Interviewer: The target is the molecular chaperone Tir from Saprospira, possibly just one domain of it: MNSFEKVKNYLLDMGHEISHESVEDNLFVLNNENQGICNLMLDCEGDVLVMEQHIFDIEEKDAAFLKRLLQINRELIHGAFVLDEEGRRVLFRDTLALENLDRNELESSINAMAIALVEHAEEFMDVAAK

The starting design is a 75-residue minibinder: RRRRRREELFEEDSETSRRGRQRFIEIFVGLIDAAGQPEYWYRRFIPRAEEEGSDFFDELVEALEEVIERRRRAQ

Predicted complex (target, then binder):
Amino acid sequence: MNSFEKVKNYLLDMGHEISHESVEDNLFVLNNENQGICNLMLDCEGDVLVMEQHIFDIEEKDAAFLKRLLQINRELIHGAFVLDEEGRRVLFRDTLALENLDRNELESSINAMAIALVEHAEEFMDVAAK
Amino acid sequence: RRRRRREELFEEDSETSRRGRQRFIEIFVGLIDAAGQPEYWYRRFIPRAEEEGSDFFDELVEALEEVIERRRRAQ
């Protein structure tokens, strides 16, 4: 069973609905409004699963908040808050090795996103409201 | 890169401030609903919506009200 099919089986076993699937691109997109999953991208290309979700937008010039993101990232057990290439979107991103990946590792990474978002929600709201 | 281009094809348009604001509200409210705590956050944000006059907090409070009503009807 290739890594793409293995990841698909784990997602279905967890009860997730796959809103978009592309075998050509080795890509899944998940949506589950009740769990804060909004266009969560899972990219299985190569040896690494990349998980990524757009959280909110920022002003490029908010240097104090960018420093704060780096400090928050130091506290995270899984993943990190990063910027897109243009520096305008804050994304949550995690990477997992596909070799010997099990269901629990994938589920833990997804849950870590939810935990981090709730833990820092008020701080993010203050920035997003601007 | 191929991954970058695909992400652009499937991402929502984030250039509108209304869409960026709506995405965060959707994510957060979903998490709070799943955690069973919408009333706690509703009470916490009502004063801010009243004081700040911000469309963001008005939309957030409205979304929380919808979750609270939906949960009450399901009981």

What does the site look like?

Designer: The target offers a helical stretch from A114 to A129, mixing hydrophobic and acidic side chains. Beside it lie strand residues C38, N39 and Q53 to D57, and a loop from E33 to G36. Every structure and change in binding here comes from computation, with nothing measured in a lab. The starting design is our first parent, meaning the best design so far. It has no reliable placement on the target, so its residues have no known partners.

Interviewer: Evaluate W41F, in the binder's second helix, against the parent.

Designer: It probably matches the parent. The smaller aromatic ring leaves the placement just as uncertain, and the substitution is not kept.

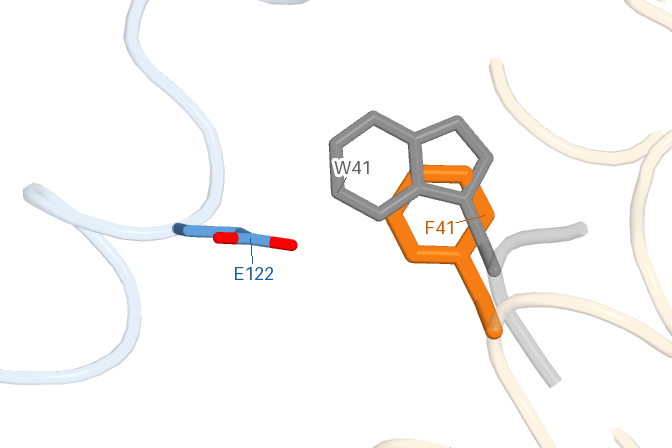
W41F near target E122, with the old side chain in gray, the new one in orange and target residues in blue. Each close-up shows one of several predicted models, with close polar atoms joined by dashes; the text counts only contacts that most of the models share.

Interviewer: Where does R3E, a charge reversal in the first helix, stand?

Designer: Level with the parent in the prediction. The new glutamate lies near the target's E85, an unpromising meeting of like charges, but with no evident cost. The parent stays.

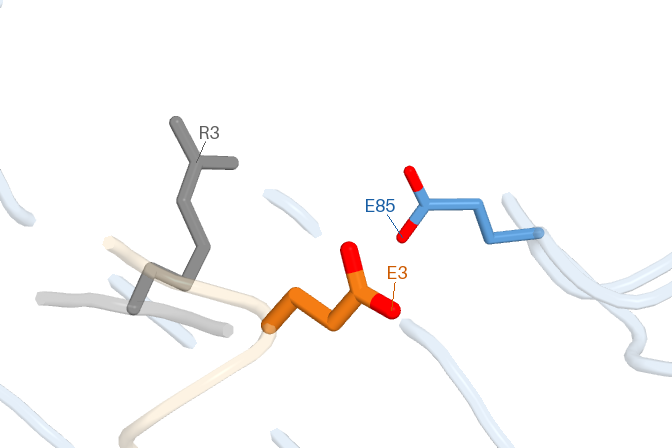
R3E and target E85, with the old binder overlaid on the new pose.

Interviewer: Is R2Y, next door, going to bind worse?

Designer: No, about equally, by the prediction. Tyrosine gives the binder no settled position either, and it is left out.

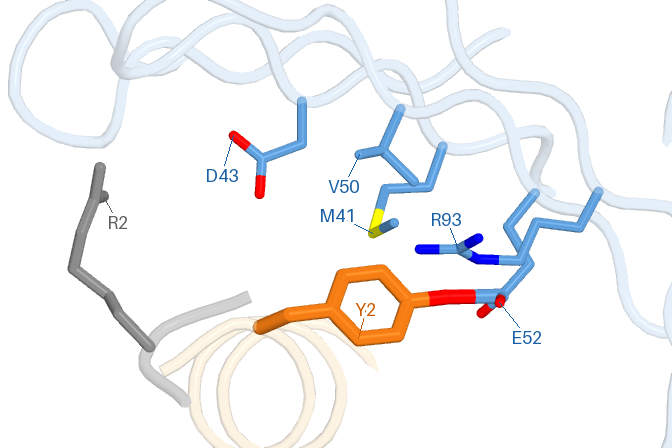
R2Y with target M41, D43, V50, E52 and R93, the old binder overlaid on the new pose.

Interviewer: True or false: R23L with F24K, further along that helix, would outperform the parent.

Designer: False, it is predicted to underperform. The placement remains uncertain, so no contacts explain the drop, and I can't divide it between the substitutions. Neither is kept.

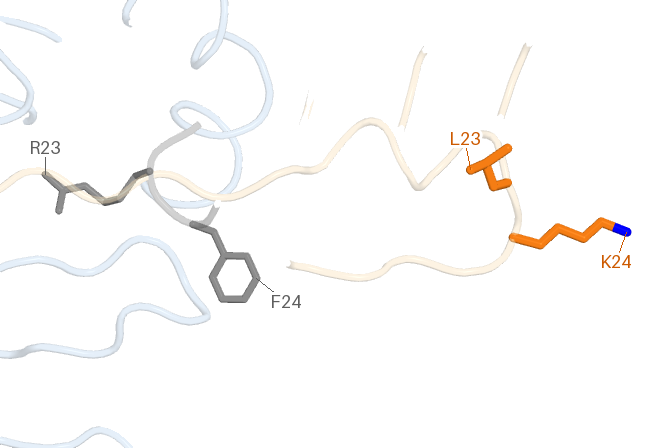
R23L and F24K, the old binder overlaid on the new pose, with no target residue near enough to draw.

Interviewer: Is binding diminished by R6L, also in the first helix?

Designer: No, predicted binding is about the same. The leucine rests against the target's M41, a reasonable hydrophobic pairing that seems insufficient by itself. We keep the parent.

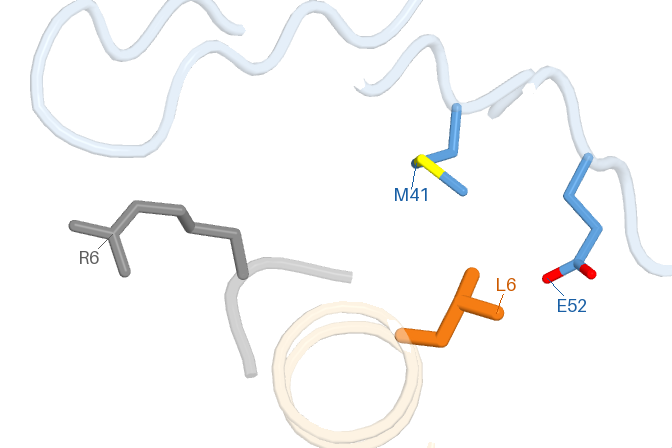
R6L with target M41 and E52, the old binder overlaid on the new pose.

Interviewer: If we swap in F10Y and L31Q in the first helix, plus R44H in the second, does the binder hold on differently?

Designer: Yes, it is expected to lose hold. There is still no dependable pose to show which substitution is responsible, and the set is dropped.

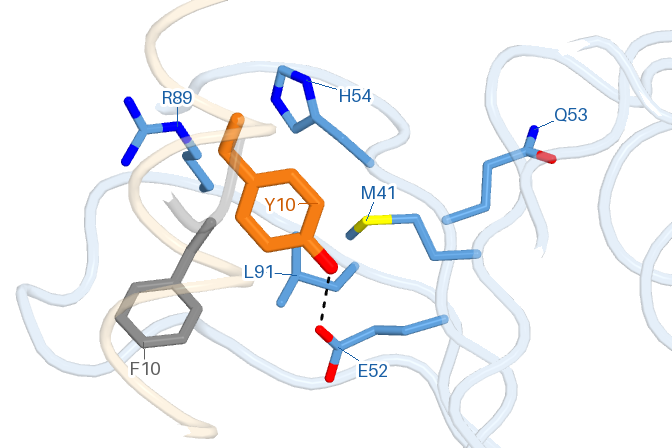
F10Y with target M41, E52, H54, R89 and L91, the old binder overlaid on the new pose.

Interviewer: Evaluate E7K, which makes an acidic position in the first helix basic.

Designer: It probably ties with the parent. The lysine finds no lasting partner on the target, which may be why its charge matters little. The starting design remains the parent.

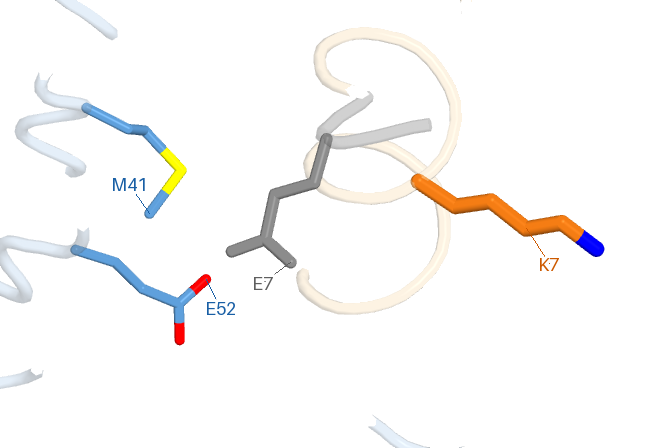
E7K with target M41 and E52.

Interviewer: Where does F24L with E26R stand? Both are first-helix positions without known partners.

Designer: Ahead of the parent in the prediction, so both carry forward. The binder now has a defined position. Its L24 sits against the target's F56, F124 and M125, while its R26 forms a salt bridge with the target's E33. Leucine plausibly fits that hydrophobic patch, and arginine complements an acid that glutamate would repel. Since they arrive together, neither gets sole credit.

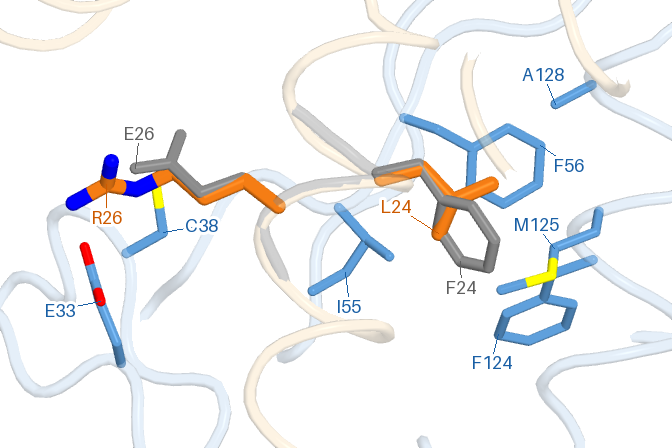
F24L and E26R with target E33, C38, F56, F124 and M125.

Interviewer: In this parent, the binder's L31 touches the target's Q35, G36, L117 and V118. Is L31Y going to bind worse?

Designer: Yes, far worse in the prediction, and it is discarded. The binder loses its defined position. I infer that there is too little room between the target's loop and helix for a tyrosine ring.

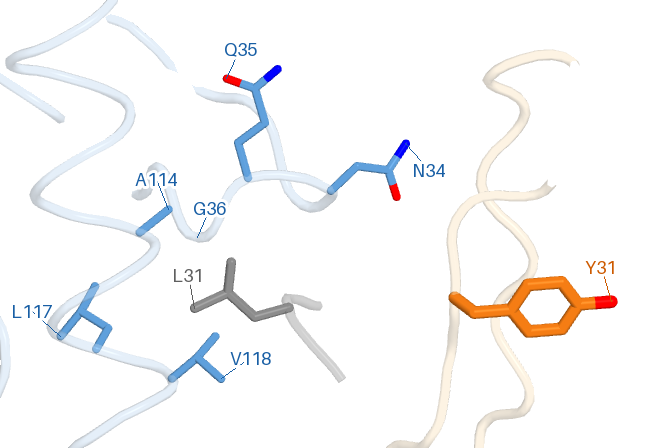
L31Y with target Q35, G36, A114, L117 and V118, the variant overlaid on the earlier design's pose.

Interviewer: Take L24I, L31K and F45Q together. The binder's L24 and L31 have the partners just described, and its F45, in the second helix, lies against the target's E122 and M125. True or false: this variant would outperform the parent.

Designer: False, it is predicted to fall far short, again without a reliable pose. Isoleucine branches closer to the backbone than leucine, lysine brings charge to a partly hydrophobic spot, and glutamine removes an aromatic surface. Any of these could contribute, and none is kept.

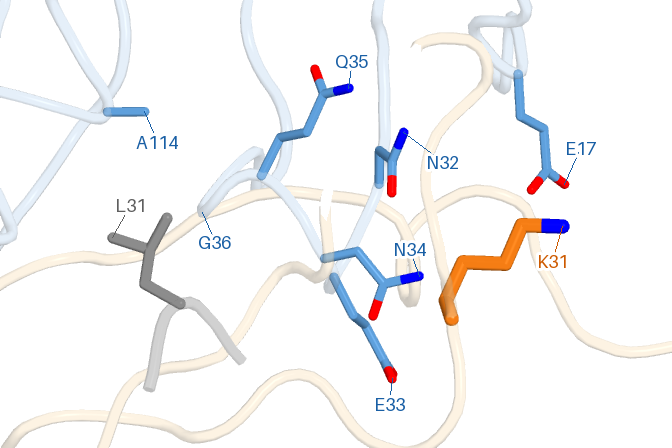
L31K with target E33, N34, Q35, G36 and A114, the variant overlaid on the earlier design's pose.

Interviewer: The binder's F10 contacts the target's M41, E52, H54 and R89. Is binding diminished by F10Y alone?

Designer: No, predicted binding is enhanced, and this becomes the parent. Tyrosine keeps those neighbors, reaches the target's L91 and hydrogen-bonds to its E52. The hydroxyl seems to suit this partly polar surface. Elsewhere, the binder's R6 gains a salt bridge with target E52, while its R2 and R23 hydrogen-bond to the target's D25 backbone and H54, respectively. F10Y was also in an earlier losing set, on a different parent, so a group's result need not apply to each member.

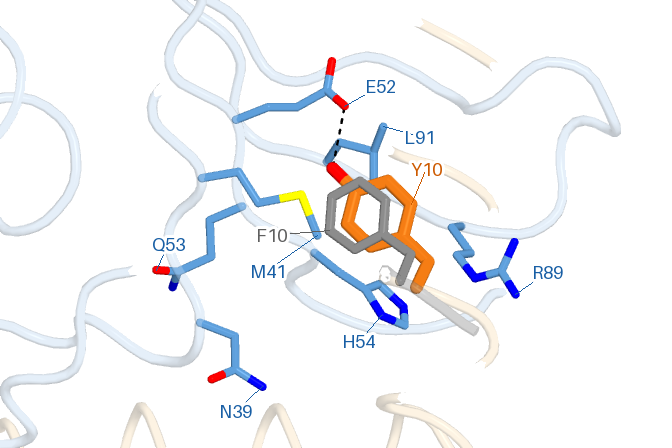
F10Y with target M41, E52, H54, R89 and L91.

Interviewer: The binder's L31 now touches the target's Q35, G36 and V118. If we swap in L31A, does it hold on differently?

Designer: Yes, it is predicted to hold on far better, and alanine stays. It nestles against the target's A114 and L117, and the binder's F28 gains contact with target L117 and F124. The binder's R5 takes over a salt bridge to target D43 from R2, and the new hydrogen bonds from R2 and R23 disappear. A small side chain probably lets the helix settle closer. That fits the result for tyrosine, and the losing variants containing glutamine or lysine here, though those had other substitutions.

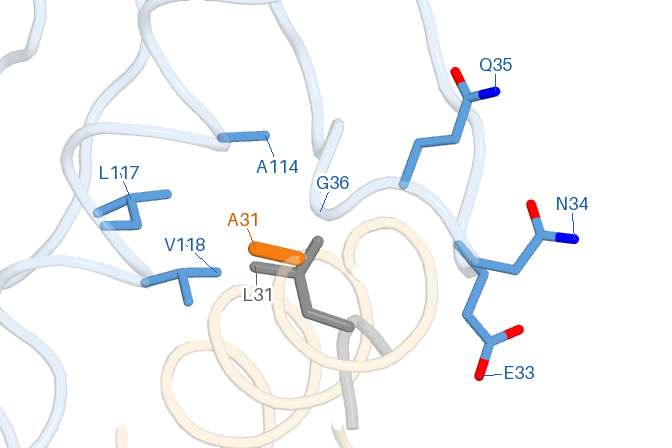
L31A with target Q35, G36, A114, L117 and V118.

Interviewer: Evaluate S17K, G20S and W41F together. The binder's S17 and G20, in the first helix, have no stable partners, and its W41 lies against the target's A121 and E122.

Designer: It probably outperforms the parent, and all three carry forward. The binder's S20 hydrogen-bonds to target D57, F41 adds target V118 to the old contacts, and K17 has no consistent partner. The binder's R44 also meets target E122, while its R5 loses the bridge to D43. The hydrogen bond and a better-fitting ring are both plausible reasons. W41F alone made no clear difference earlier, but that parent had no settled pose, so the credit remains unassigned.

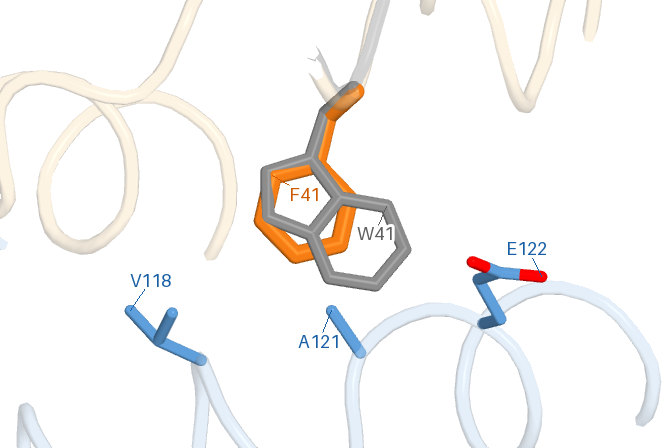
W41F with target V118, A121 and E122.

Interviewer: The binder's I32, in the first helix, only grazes the target's V118 and A121. Where does I32L stand?

Designer: Behind the parent in the prediction, so isoleucine stays. Leucine does pack against target V118, and the binder's S20, L24 and I27 gain contacts with the target's D57 backbone, A128 and I55, respectively. However, the binder's R2 and R5 lose salt bridges to target E45 and D25. The binder may shift slightly, but the contacts don't clearly explain the loss.

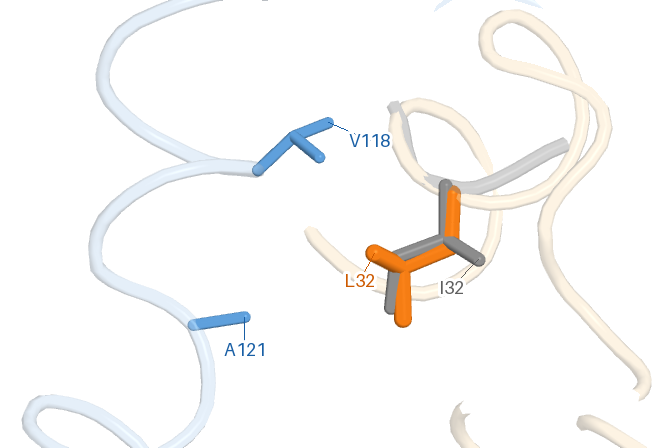
I32L with target V118 and A121.

Interviewer: The binder's R48, in the second helix, forms salt bridges with the target's E122 and D126. Is R48A going to bind worse?

Designer: Yes, worse, according to the prediction. Alanine makes no lasting contact, and a new bridge from the binder's K17 to target E59 evidently doesn't compensate. Those acids on the target's helix seem to need a long, positive partner, so arginine stays.

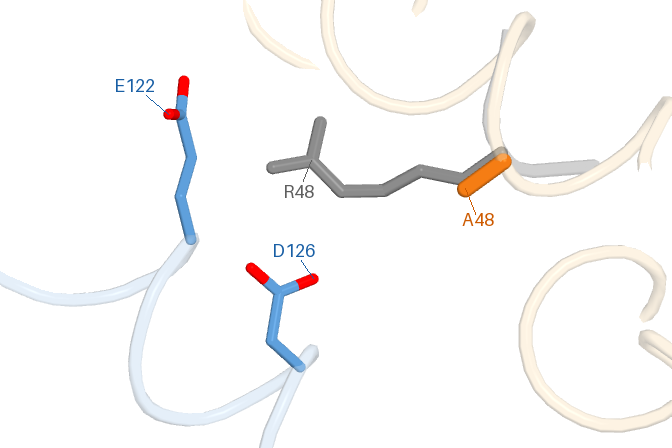
R48A with target E122 and D126.

Interviewer: The binder's F28, in the first helix, contacts the target's I55, L117, A121, F124 and M125. True or false: F28L would outperform the parent.

Designer: True, it is predicted to, and it becomes the parent. Leucine keeps only L117, A121 and M125 of those partners. Meanwhile, the binder's K17 hydrogen-bonds to the backbone of target K130, and its S20 packs against target D57 and bonds to that backbone. The binder's R2 and R3 lose bridges to target E45 and E85. My inference is that a smaller hydrophobic residue seats the middle of the helix better, even though it touches less itself.

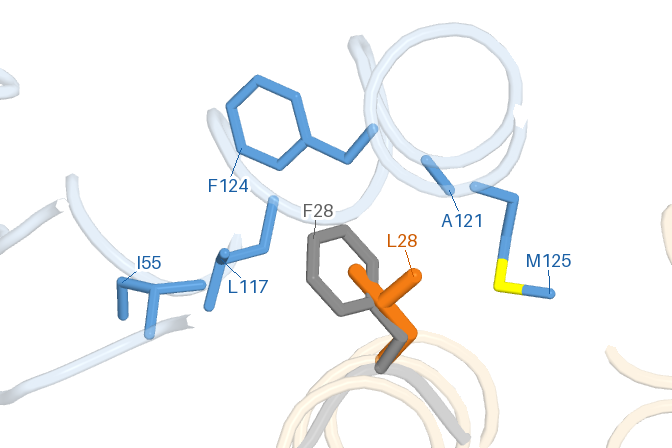
F28L with target I55, L117, A121, F124 and M125.

Interviewer: The binder's I27, in the first helix, sits against the target's C38, I55 and L117. Its F56, in the third helix, rests on the target's M125, A128 and A129. Is binding diminished by I27R with F56W?

Designer: Yes, predicted binding is greatly diminished, and neither is kept. Arginine hydrogen-bonds to the backbone of target C38 and H54 and still touches I55, but leaves L117. Tryptophan keeps the old partners, while the binder's R21 loses its hold on target A128 and A129. Charge in a hydrophobic spot could be costly, or the larger ring could displace R21. This variant can't separate the two.

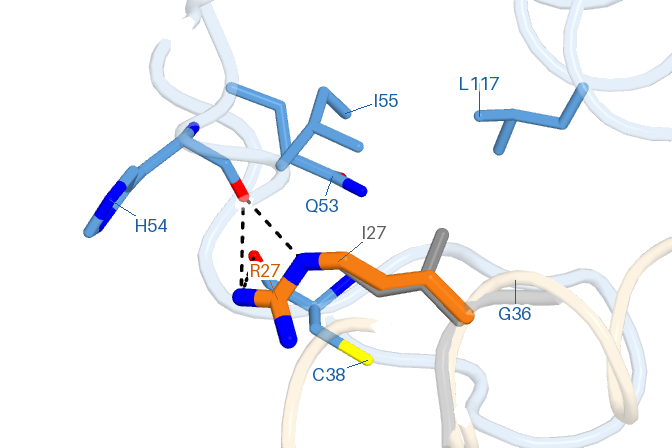
I27R with target C38, H54, I55 and L117.

Interviewer: Which design is best overall?

Designer: The one carrying F10Y, S17K, G20S, F24L, E26R, F28L, L31A and W41F. It has a confident modelled interface and is predicted to bind far better than the start: RRRRRREELYEEDSETKRRSRQRLIRILVGAIDAAGQPEYFYRRFIPRAEEEGSDFFDELVEALEEVIERRRRAQ

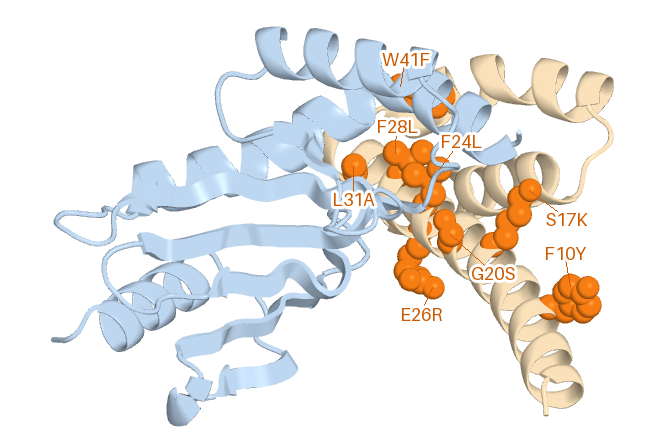
The final complex, with the target in pale blue, the binder in pale orange and side chains that differ from the start as orange spheres.

Interviewer: So what does this target want from a binder?

Designer: The predictions favor a hydrophobic face of modestly sized side chains. The binder's L24, I27 and L28 cover the patch formed by target I55, F56, L117, A121, F124 and M125, with a small alanine at binder position 31 against target A114 and L117. From the other helices, the binder's F41 meets target V118, and its F45, F56, F57 and L60 gather around target M125.

At the rim, they favor positive and polar groups. The binder's R44 and R48 pair with target E122 and D126, and its R26 lies against target E33 and C38. Its K17, S20, R21 and R23 hydrogen-bond to the target's backbone. Tyrosine at binder position 10 helped when introduced, though it is not among the final design's contacts.

The predictions argue against bulk at binder position 31, leucine at 32 and removing the arginine at 48. Putting charged or polar residues into the hydrophobic face also looks unfavorable, though that evidence comes only from combined substitutions.